# Side-chain replacements in a nanobody against an AraC effector-binding domain

The surface this nanobody covers is made of helices, strands and loops, with aromatic and aliphatic side chains lying among charged ones. It belongs to an AraC effector-binding domain-containing protein from Bacillota.

Target sequence: MDYRIVEKDPIRLIAKVEQFLNESIDDSSKVKNEIPGFWERSGKTADFDTLKEHALTEDLYGVCAPISKDRDYFDYGIGMLHDGSQIPAGYQIWEVKPTFWAVFPSIGDSPDCIGETWERIFKEFLPGSNYQMLDDTDFELYPAQKEDDLFCEIWIPVMKKLA

Starting nanobody: EVQLVESGGGLVQPGGSLTLSCAASGFAVEFLNMAWYRQAPGKKRELVAGILNDGSTRYMDSVKGRFTISRDNAKNSVYLQMNSLRAEDTAVYYCAARLHKTFPLKYWGQGTLVTVSS

A model of the two together, with the target as the first chain:
Amino acid sequence: MDYRIVEKDPIRLIAKVEQFLNESIDDSSKVKNEIPGFWERSGKTADFDTLKEHALTEDLYGVCAPISKDRDYFDYGIGMLHDGSQIPAGYQIWEVKPTFWAVFPSIGDSPDCIGETWERIFKEFLPGSNYQMLDDTDFELYPAQKEDDLFCEIWIPVMKKLA
Amino acid sequence: EVQLVESGGGLVQPGGSLTLSCAASGFAVEFLNMAWYRQAPGKKRELVAGILNDGSTRYMDSVKGRFTISRDNAKNSVYLQMNSLRAEDTAVYYCAARLHKTFPLKYWGQGTLVTVSS
Repeated sequence: MDYRIVEKDPIRLIAKVEQFLNESIDDSSKVKNEIPGFWERSGKTADFDTLKEHALTEDLYGVCAPISKDRDYFDYGIGMLHDGSQIPAGYQIWEVKPTFWAVFPSIGDSPDCIGETWERIFKEFLPGSNYQMLDDTDFELYPAQKEDDLFCEIWIPVMKKLA
Repeated sequence: EVQLVESGGGLVQPGGSLTLSCAASGFAVEFLNMAWYRQAPGKKRELVAGILNDGSTRYMDSVKGRFTISRDNAKNSVYLQMNSLRAEDTAVYYCAARLHKTFPLKYWGQGTLVTVSS
């Protein structure tokens, strides 16, 4: 599968952040607190406009923290690049530490391509490459101006395997 | 295609032990978050034990100290060692996996029945 390796300076975001349960499938009668629902709610409120007012670019980031060691939760943020200046209440600064990234284009016209790209990452890239995935923040990057049929990029933190 | 196949269920007396196995194909288990769930009749499905890709483990409170989850990357399998079994442990046990924590659990086994009865 196609990928590139990128060394990146720290990424700073202004983000709306929610906490998600790692296991919610047994709650069939309740409103599920799922990632797609978070994106949908954000699109129905002024969240994207507020982010744009404080952002350096209009590229969107879907940022995923590691699962909490104490609890079965993780943070997920919808954000944009930020310069570290003051931000409105209800938003937070999310700092993504510098690391090497493996970057995978997800090609398609619907969100289904994201899942397909993750399947190929686990089936093809991780077993067949000299890289291992770190248990750290990963993200999806949605360019404001898409080229061709690029849906998003998947960015995973990696290091080279020891020989 | 990803498949998860459970085995090792059966009838056992209270205080007994069982080992459940989950053989995976289509994915390497070392790259996934893997878990055991159970569902008793008339109850919601609940997480029993999980093993993350870094090898760290977690357990529901009622099974801590009695159950142990483990992974064998060479056999592409995950195990649940169940000791000191109680009647309330009676359930269908499912192996599950997710590609990434932002997706729902996508891959489920068919389940294996554990009955704890005297």

All structures and outcomes here are predictions from a model, and none has been checked by experiment. Residues are numbered sequentially along each chain, without an antibody scheme. Each candidate is built on and compared with the template, the best design so far.

## Tyrosine in place of Phe31

Tyrosine in place of Phe31, in CDR1, is predicted to be beneficial. The starting nanobody cannot be placed reliably on the target, whereas this candidate rests Tyr31 against the target's Phe122 and Leu126. The contacts do not reveal what the added hydroxyl contributes. This candidate becomes the template.

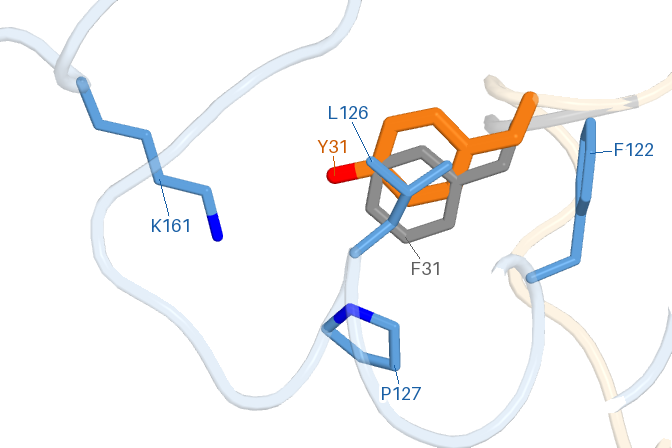
Tyrosine (orange) in place of Phe31 (gray), with target residues including Phe122, Leu126 and Pro127 in blue. Each close-up shows one of several predicted models, with close polar atoms joined by dashes; the discussion ignores those that don't recur across predictions.

## Leucine in place of Arg58

Predicted binding is reduced with leucine in place of Arg58, in CDR2. Arginine forms a salt bridge with the target's Asp72 and a hydrogen bond to its Ser68 backbone. Leucine's side chain can make neither, and the pose becomes uncertain. Arginine stays.

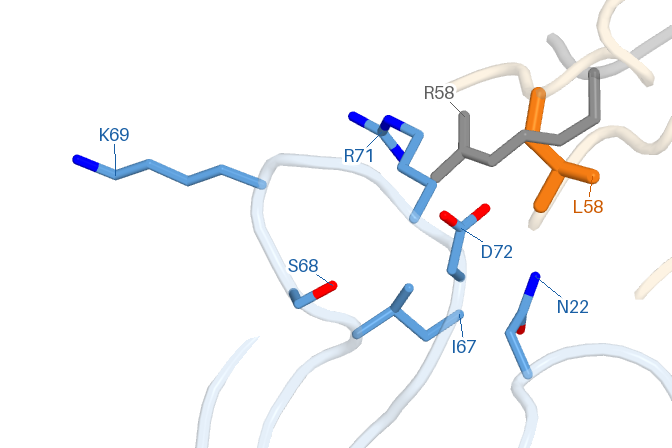
Leucine in place of Arg58, with target Ser68, Lys69, Arg71 and Asp72.

## Glycine in place of Lys101

The calculation strongly disfavors glycine in place of Lys101, in CDR3. Lysine lies against the target's Cys64, Pro66, Ile67 and Phe74, nonpolar partners for its hydrocarbon stem. Glycine removes that stem and probably loosens the loop. No reliable pose remains, and the replacement is dropped.

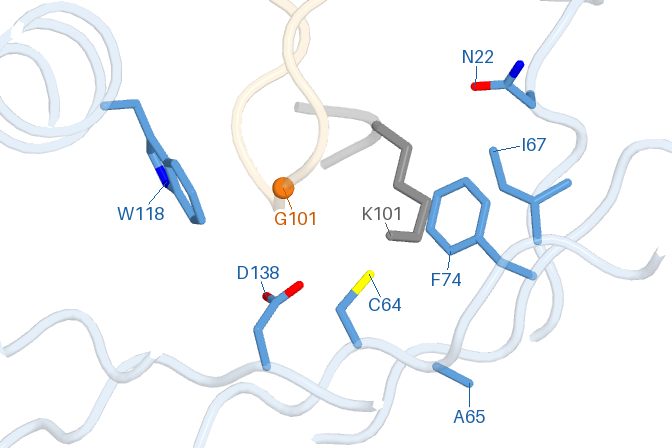
Glycine in place of Lys101, overlaid on the template's pose, with target Cys64, Ile67 and Phe74.

## Leucine in place of Ala28

With leucine in place of Ala28, in CDR1, predicted binding is greatly improved. Alanine has no consistent partner, while leucine reaches the target's Pro127, plausibly burying more nonpolar surface. Other contacts shift too, with the binder's Val2 now meeting target Lys123. Leu28 is kept.

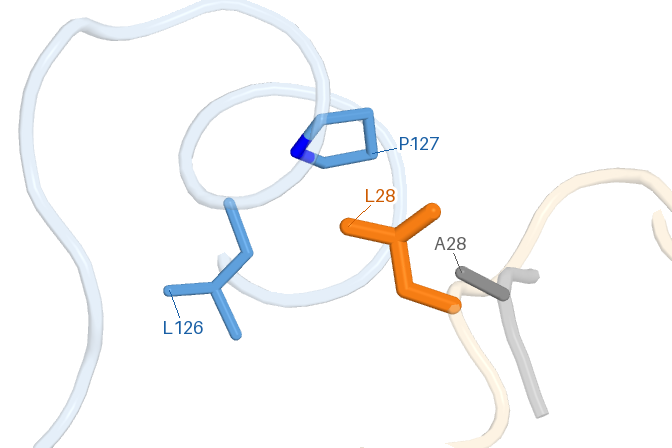
Leucine in place of Ala28, with target Leu126 and Pro127.

## Serine in place of Asp54

Serine in place of Asp54, in CDR2, is favored and carried forward. Aspartate holds a negative charge close to the target's Asp135. Neutral serine only grazes that residue, so the gain probably comes from relieving repulsion.

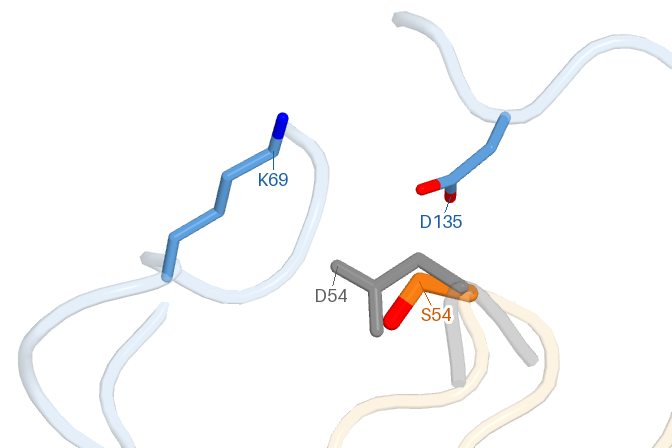
Serine in place of Asp54, with target Lys69 and Asp135.

## Leucine in place of Asn33 and lysine in place of Leu105

Leucine in place of Asn33 (CDR1) and lysine in place of Leu105 (CDR3) together improve predicted binding. Asparagine only brushes the target's Asn22 and Ile67, whereas Leu33 settles against Ile67. Position 105, previously without a regular partner, gains a salt bridge to target Glu119. Both enter the template, though this candidate cannot divide the credit.

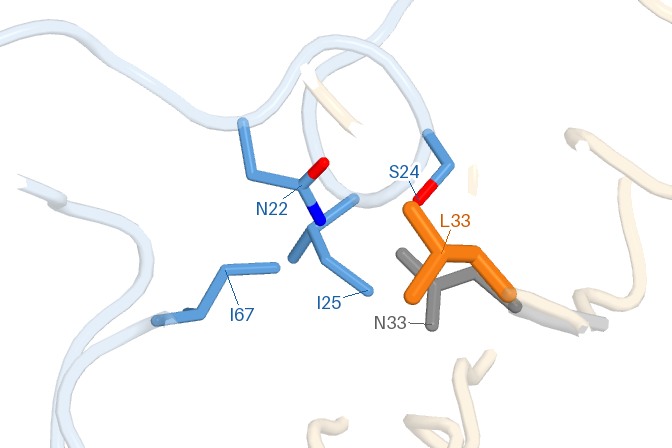
Leucine in place of Asn33, with target Asn22, Ile25 and Ile67.

## Isoleucine in place of Tyr31 and glutamate in place of Arg58

Combining isoleucine in place of Tyr31 with glutamate in place of Arg58 is predicted to be highly deleterious. In the template, tyrosine covers target Phe122, Leu126, Gln132 and Met133, while arginine engages target Asp72 and nearby backbone. The candidate has no dependable pose. Losing the ring, setting an acid beside Asp72, or both could be responsible. Neither is kept.

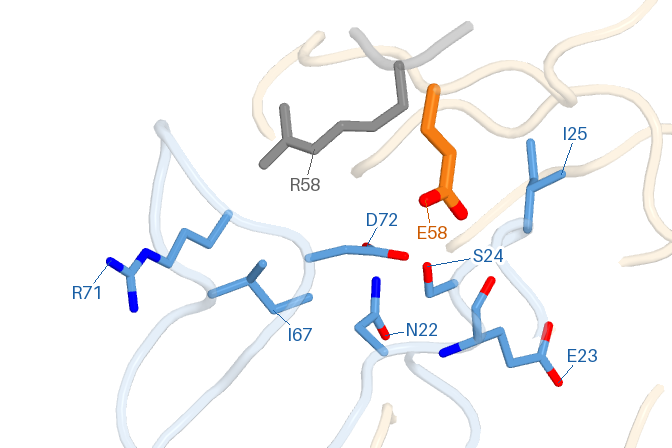
Glutamate in place of Arg58, with target Ile25, Arg71 and Asp72.

## Valine in place of Phe103

Predicted binding is essentially unchanged by valine in place of Phe103, in CDR3. Phenylalanine touches the target's Gly115 and Glu119, and valine touches Gly115 and Trp118, apparently an even trade along one helix. The template stands.

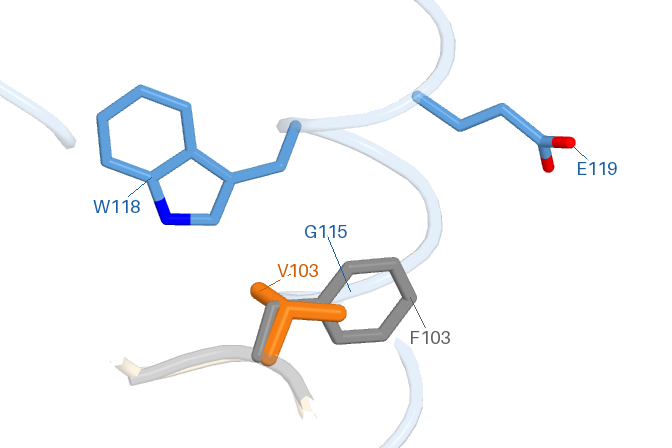
Valine in place of Phe103, with target Gly115, Trp118 and Glu119.

## Serine in place of His100

Serine in place of His100, in CDR3, is disfavored. Histidine fits against the target's Cys64, Trp118 and Asp138 and forms a hydrogen bond with the aspartate. Serine keeps only the Trp118 contact, presumably being too short to reach the others. Histidine remains.

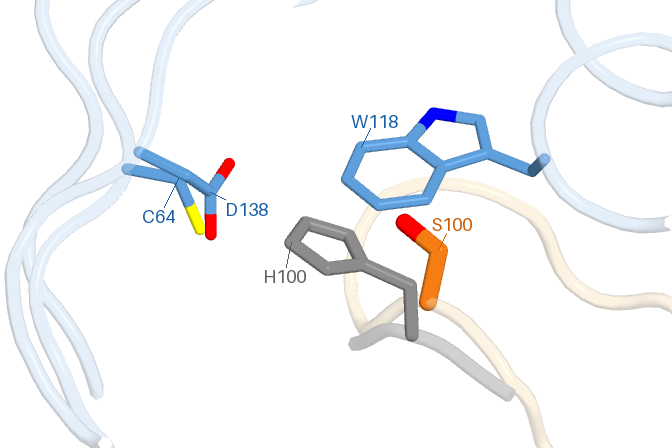
Serine in place of His100, with target Cys64, Trp118 and Asp138.

## Proline in place of Lys101

Proline in place of Lys101 is predicted to be beneficial and joins the template. It keeps lysine's contacts with target Ile67 and Phe74 but gives up Cys64 and Pro66. The binder's Phe103 and Tyr107 gain packing against target Trp118 and Glu119, respectively. Taken with the glycine result, this suggests that nonpolar contact and a restrained backbone matter more here than charge.

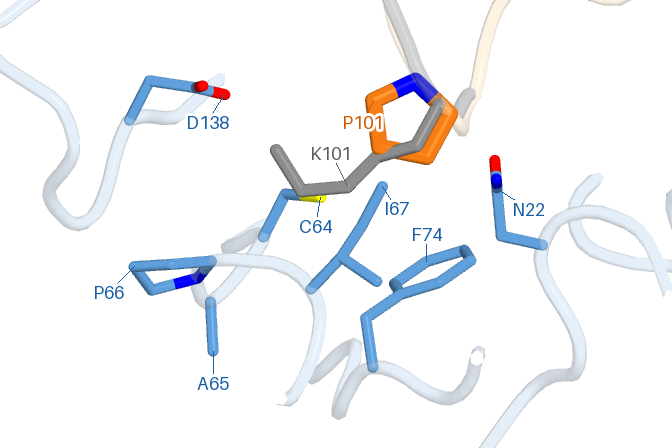
Proline in place of Lys101, with target Cys64, Pro66, Ile67 and Phe74.

## Tyrosine in place of Gly26

Tyrosine in place of Gly26, in CDR1, is predicted to be neutral. Both residues merely skim the target's Phe122 and Lys123, and tyrosine adds a glancing contact with Pro127. The ring seems to bury little surface and is not adopted.

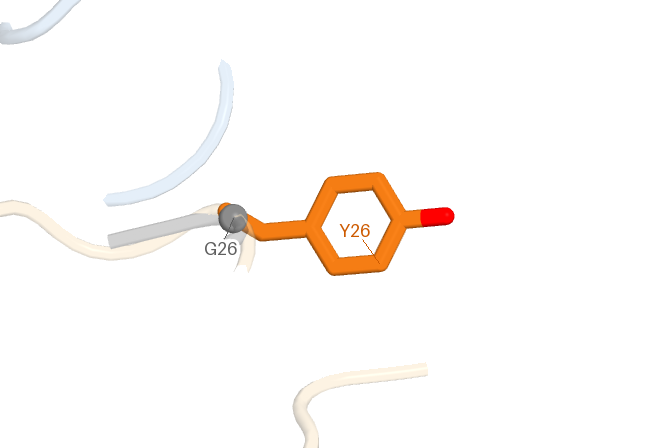
Tyrosine in place of Gly26, with no target residue near enough to draw.

## Asparagine in place of Lys105

Predicted binding is sharply reduced with asparagine in place of Lys105. The shorter, neutral side chain loses the salt bridge to target Glu119. The binder's Phe27 also leaves target Phe122 and Lys123, and its Arg98 loses a salt bridge to target Glu23, so the penalty may reflect a wider disturbance. Lysine is retained.

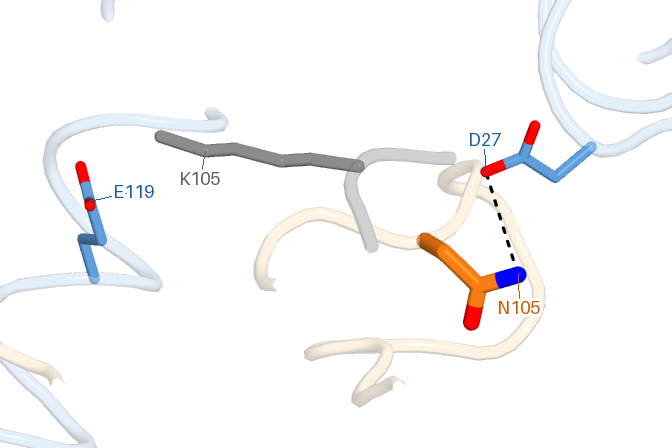
Asparagine in place of Lys105, with target Asp27 and Glu119.

## Leucine in place of Tyr31

The calculation disfavors leucine in place of Tyr31. Leucine still meets the target's Phe122 and Leu126 but misses Gln132 and Met133. Since phenylalanine also fares worse than tyrosine, the full reach of ring and hydroxyl probably matters. Tyrosine stays.

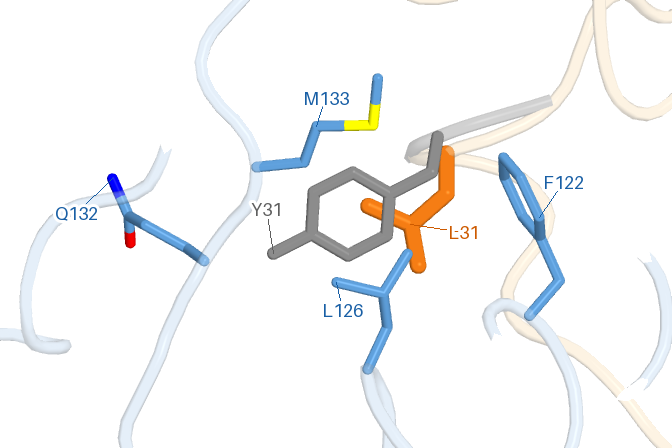
Leucine in place of Tyr31, with target Phe122, Leu126, Gln132 and Met133.

## Leucine in place of Phe103

Leucine in place of Phe103 leaves predicted binding about the same. It preserves contact with target Gly115 and Trp118 while losing Glu119. As with valine, the aromatic ring appears dispensable, but the template keeps phenylalanine.

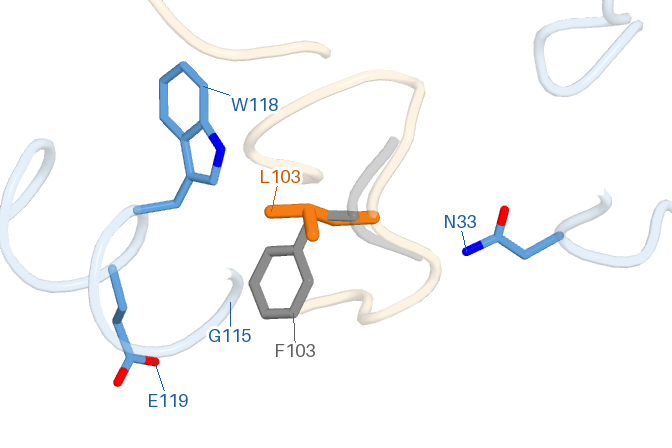
Leucine in place of Phe103, with target Gly115, Trp118 and Glu119.

## Tyrosine in place of Arg98

Tyrosine in place of Arg98, in CDR3, is predicted to be deleterious. Arginine hydrogen-bonds to the side chain and backbone of target Asn22 and pairs with Glu23. Tyrosine simply leans on Glu23 and Ser24, and the binder's Tyr37 and Lys106 also lose their bonds to Glu23. Packing seems a poor substitute for this polar network, and arginine remains.

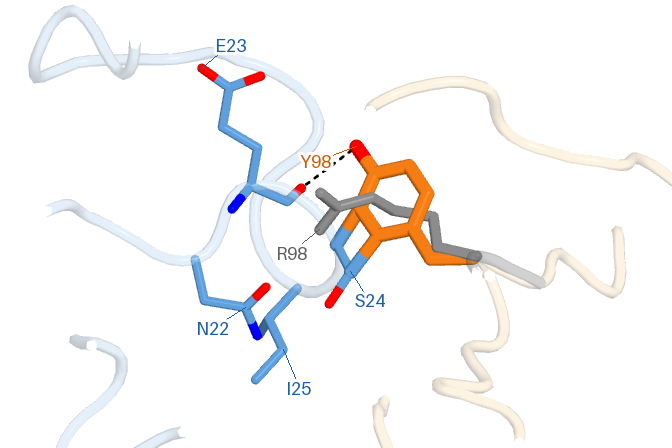
Tyrosine in place of Arg98, with target Asn22, Glu23 and Ser24.

## Tyrosine in place of Ser56

With tyrosine in place of Ser56, in CDR2, predicted binding is effectively unchanged. Both residues lie against target Lys69, and tyrosine adds a hydrogen bond to its backbone. The contacts do not explain why this brings no gain. Serine is kept.

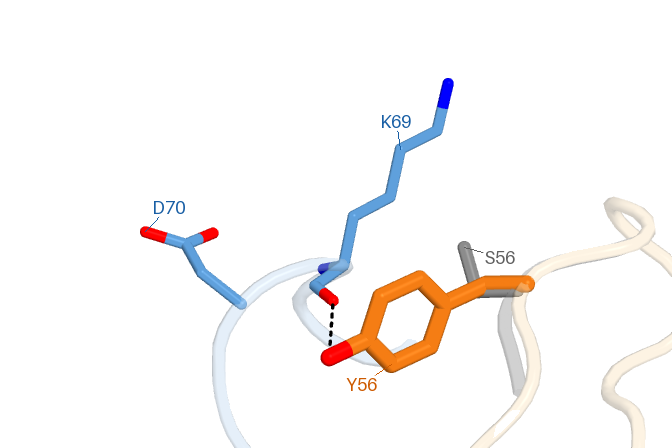
Tyrosine in place of Ser56, with target Lys69 and Asp70.

## The resulting design

The best design overall is the candidate that introduces Pro101, which also carries Leu28, Tyr31, Leu33, Ser54 and Lys105. Its predicted binding is greatly improved over the start, and its interface is modelled with confidence.

Final sequence: EVQLVESGGGLVQPGGSLTLSCAASGFLVEYLLMAWYRQAPGKKRELVAGILNSGSTRYMDSVKGRFTISRDNAKNSVYLQMNSLRAEDTAVYYCAARLHPTFPKKYWGQGTLVTVSS

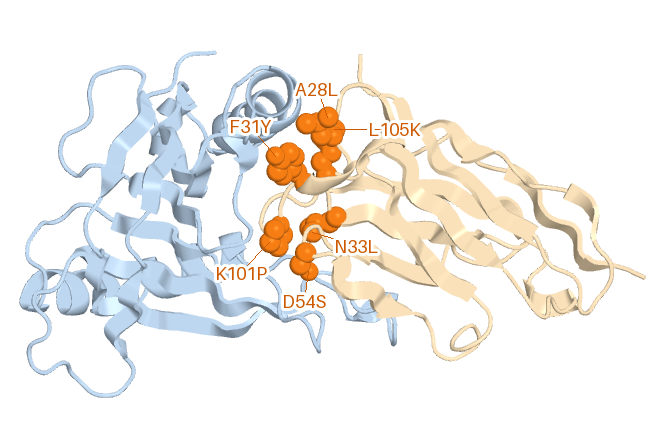
The final complex, with the target pale blue, the binder pale orange and side chains that differ from the start as orange spheres.

## What this target wants from a binder

The predictions favor side chains that reach the target's nonpolar patches. On the helical side, these are the binder's Tyr31, over Phe122 and Leu126, and Leu28, against Pro127. At target Ile67 and Phe74, a compact, rigid proline is preferred at binder position 101. The binder's Leu33 also meets Ile67, although its separate effect is untested.

They also favor complementing the target's acids: binder Lys105 with Glu119, Arg98 with Glu23, and His100 as a hydrogen-bond partner for Asp138. Arginine is preferred to leucine at binder position 58, though its earlier pairing with target Asp72 is not among the final model's contacts.

The calculation disfavors an acid at binder position 54, beside target Asp135, as well as glycine at 101 and the shorter side chains tried at 31, 100 and 105. It is more permissive at 103, where phenylalanine, valine and leucine fare alike, and at 26 and 56, where tyrosine's extra bulk brings no predicted benefit.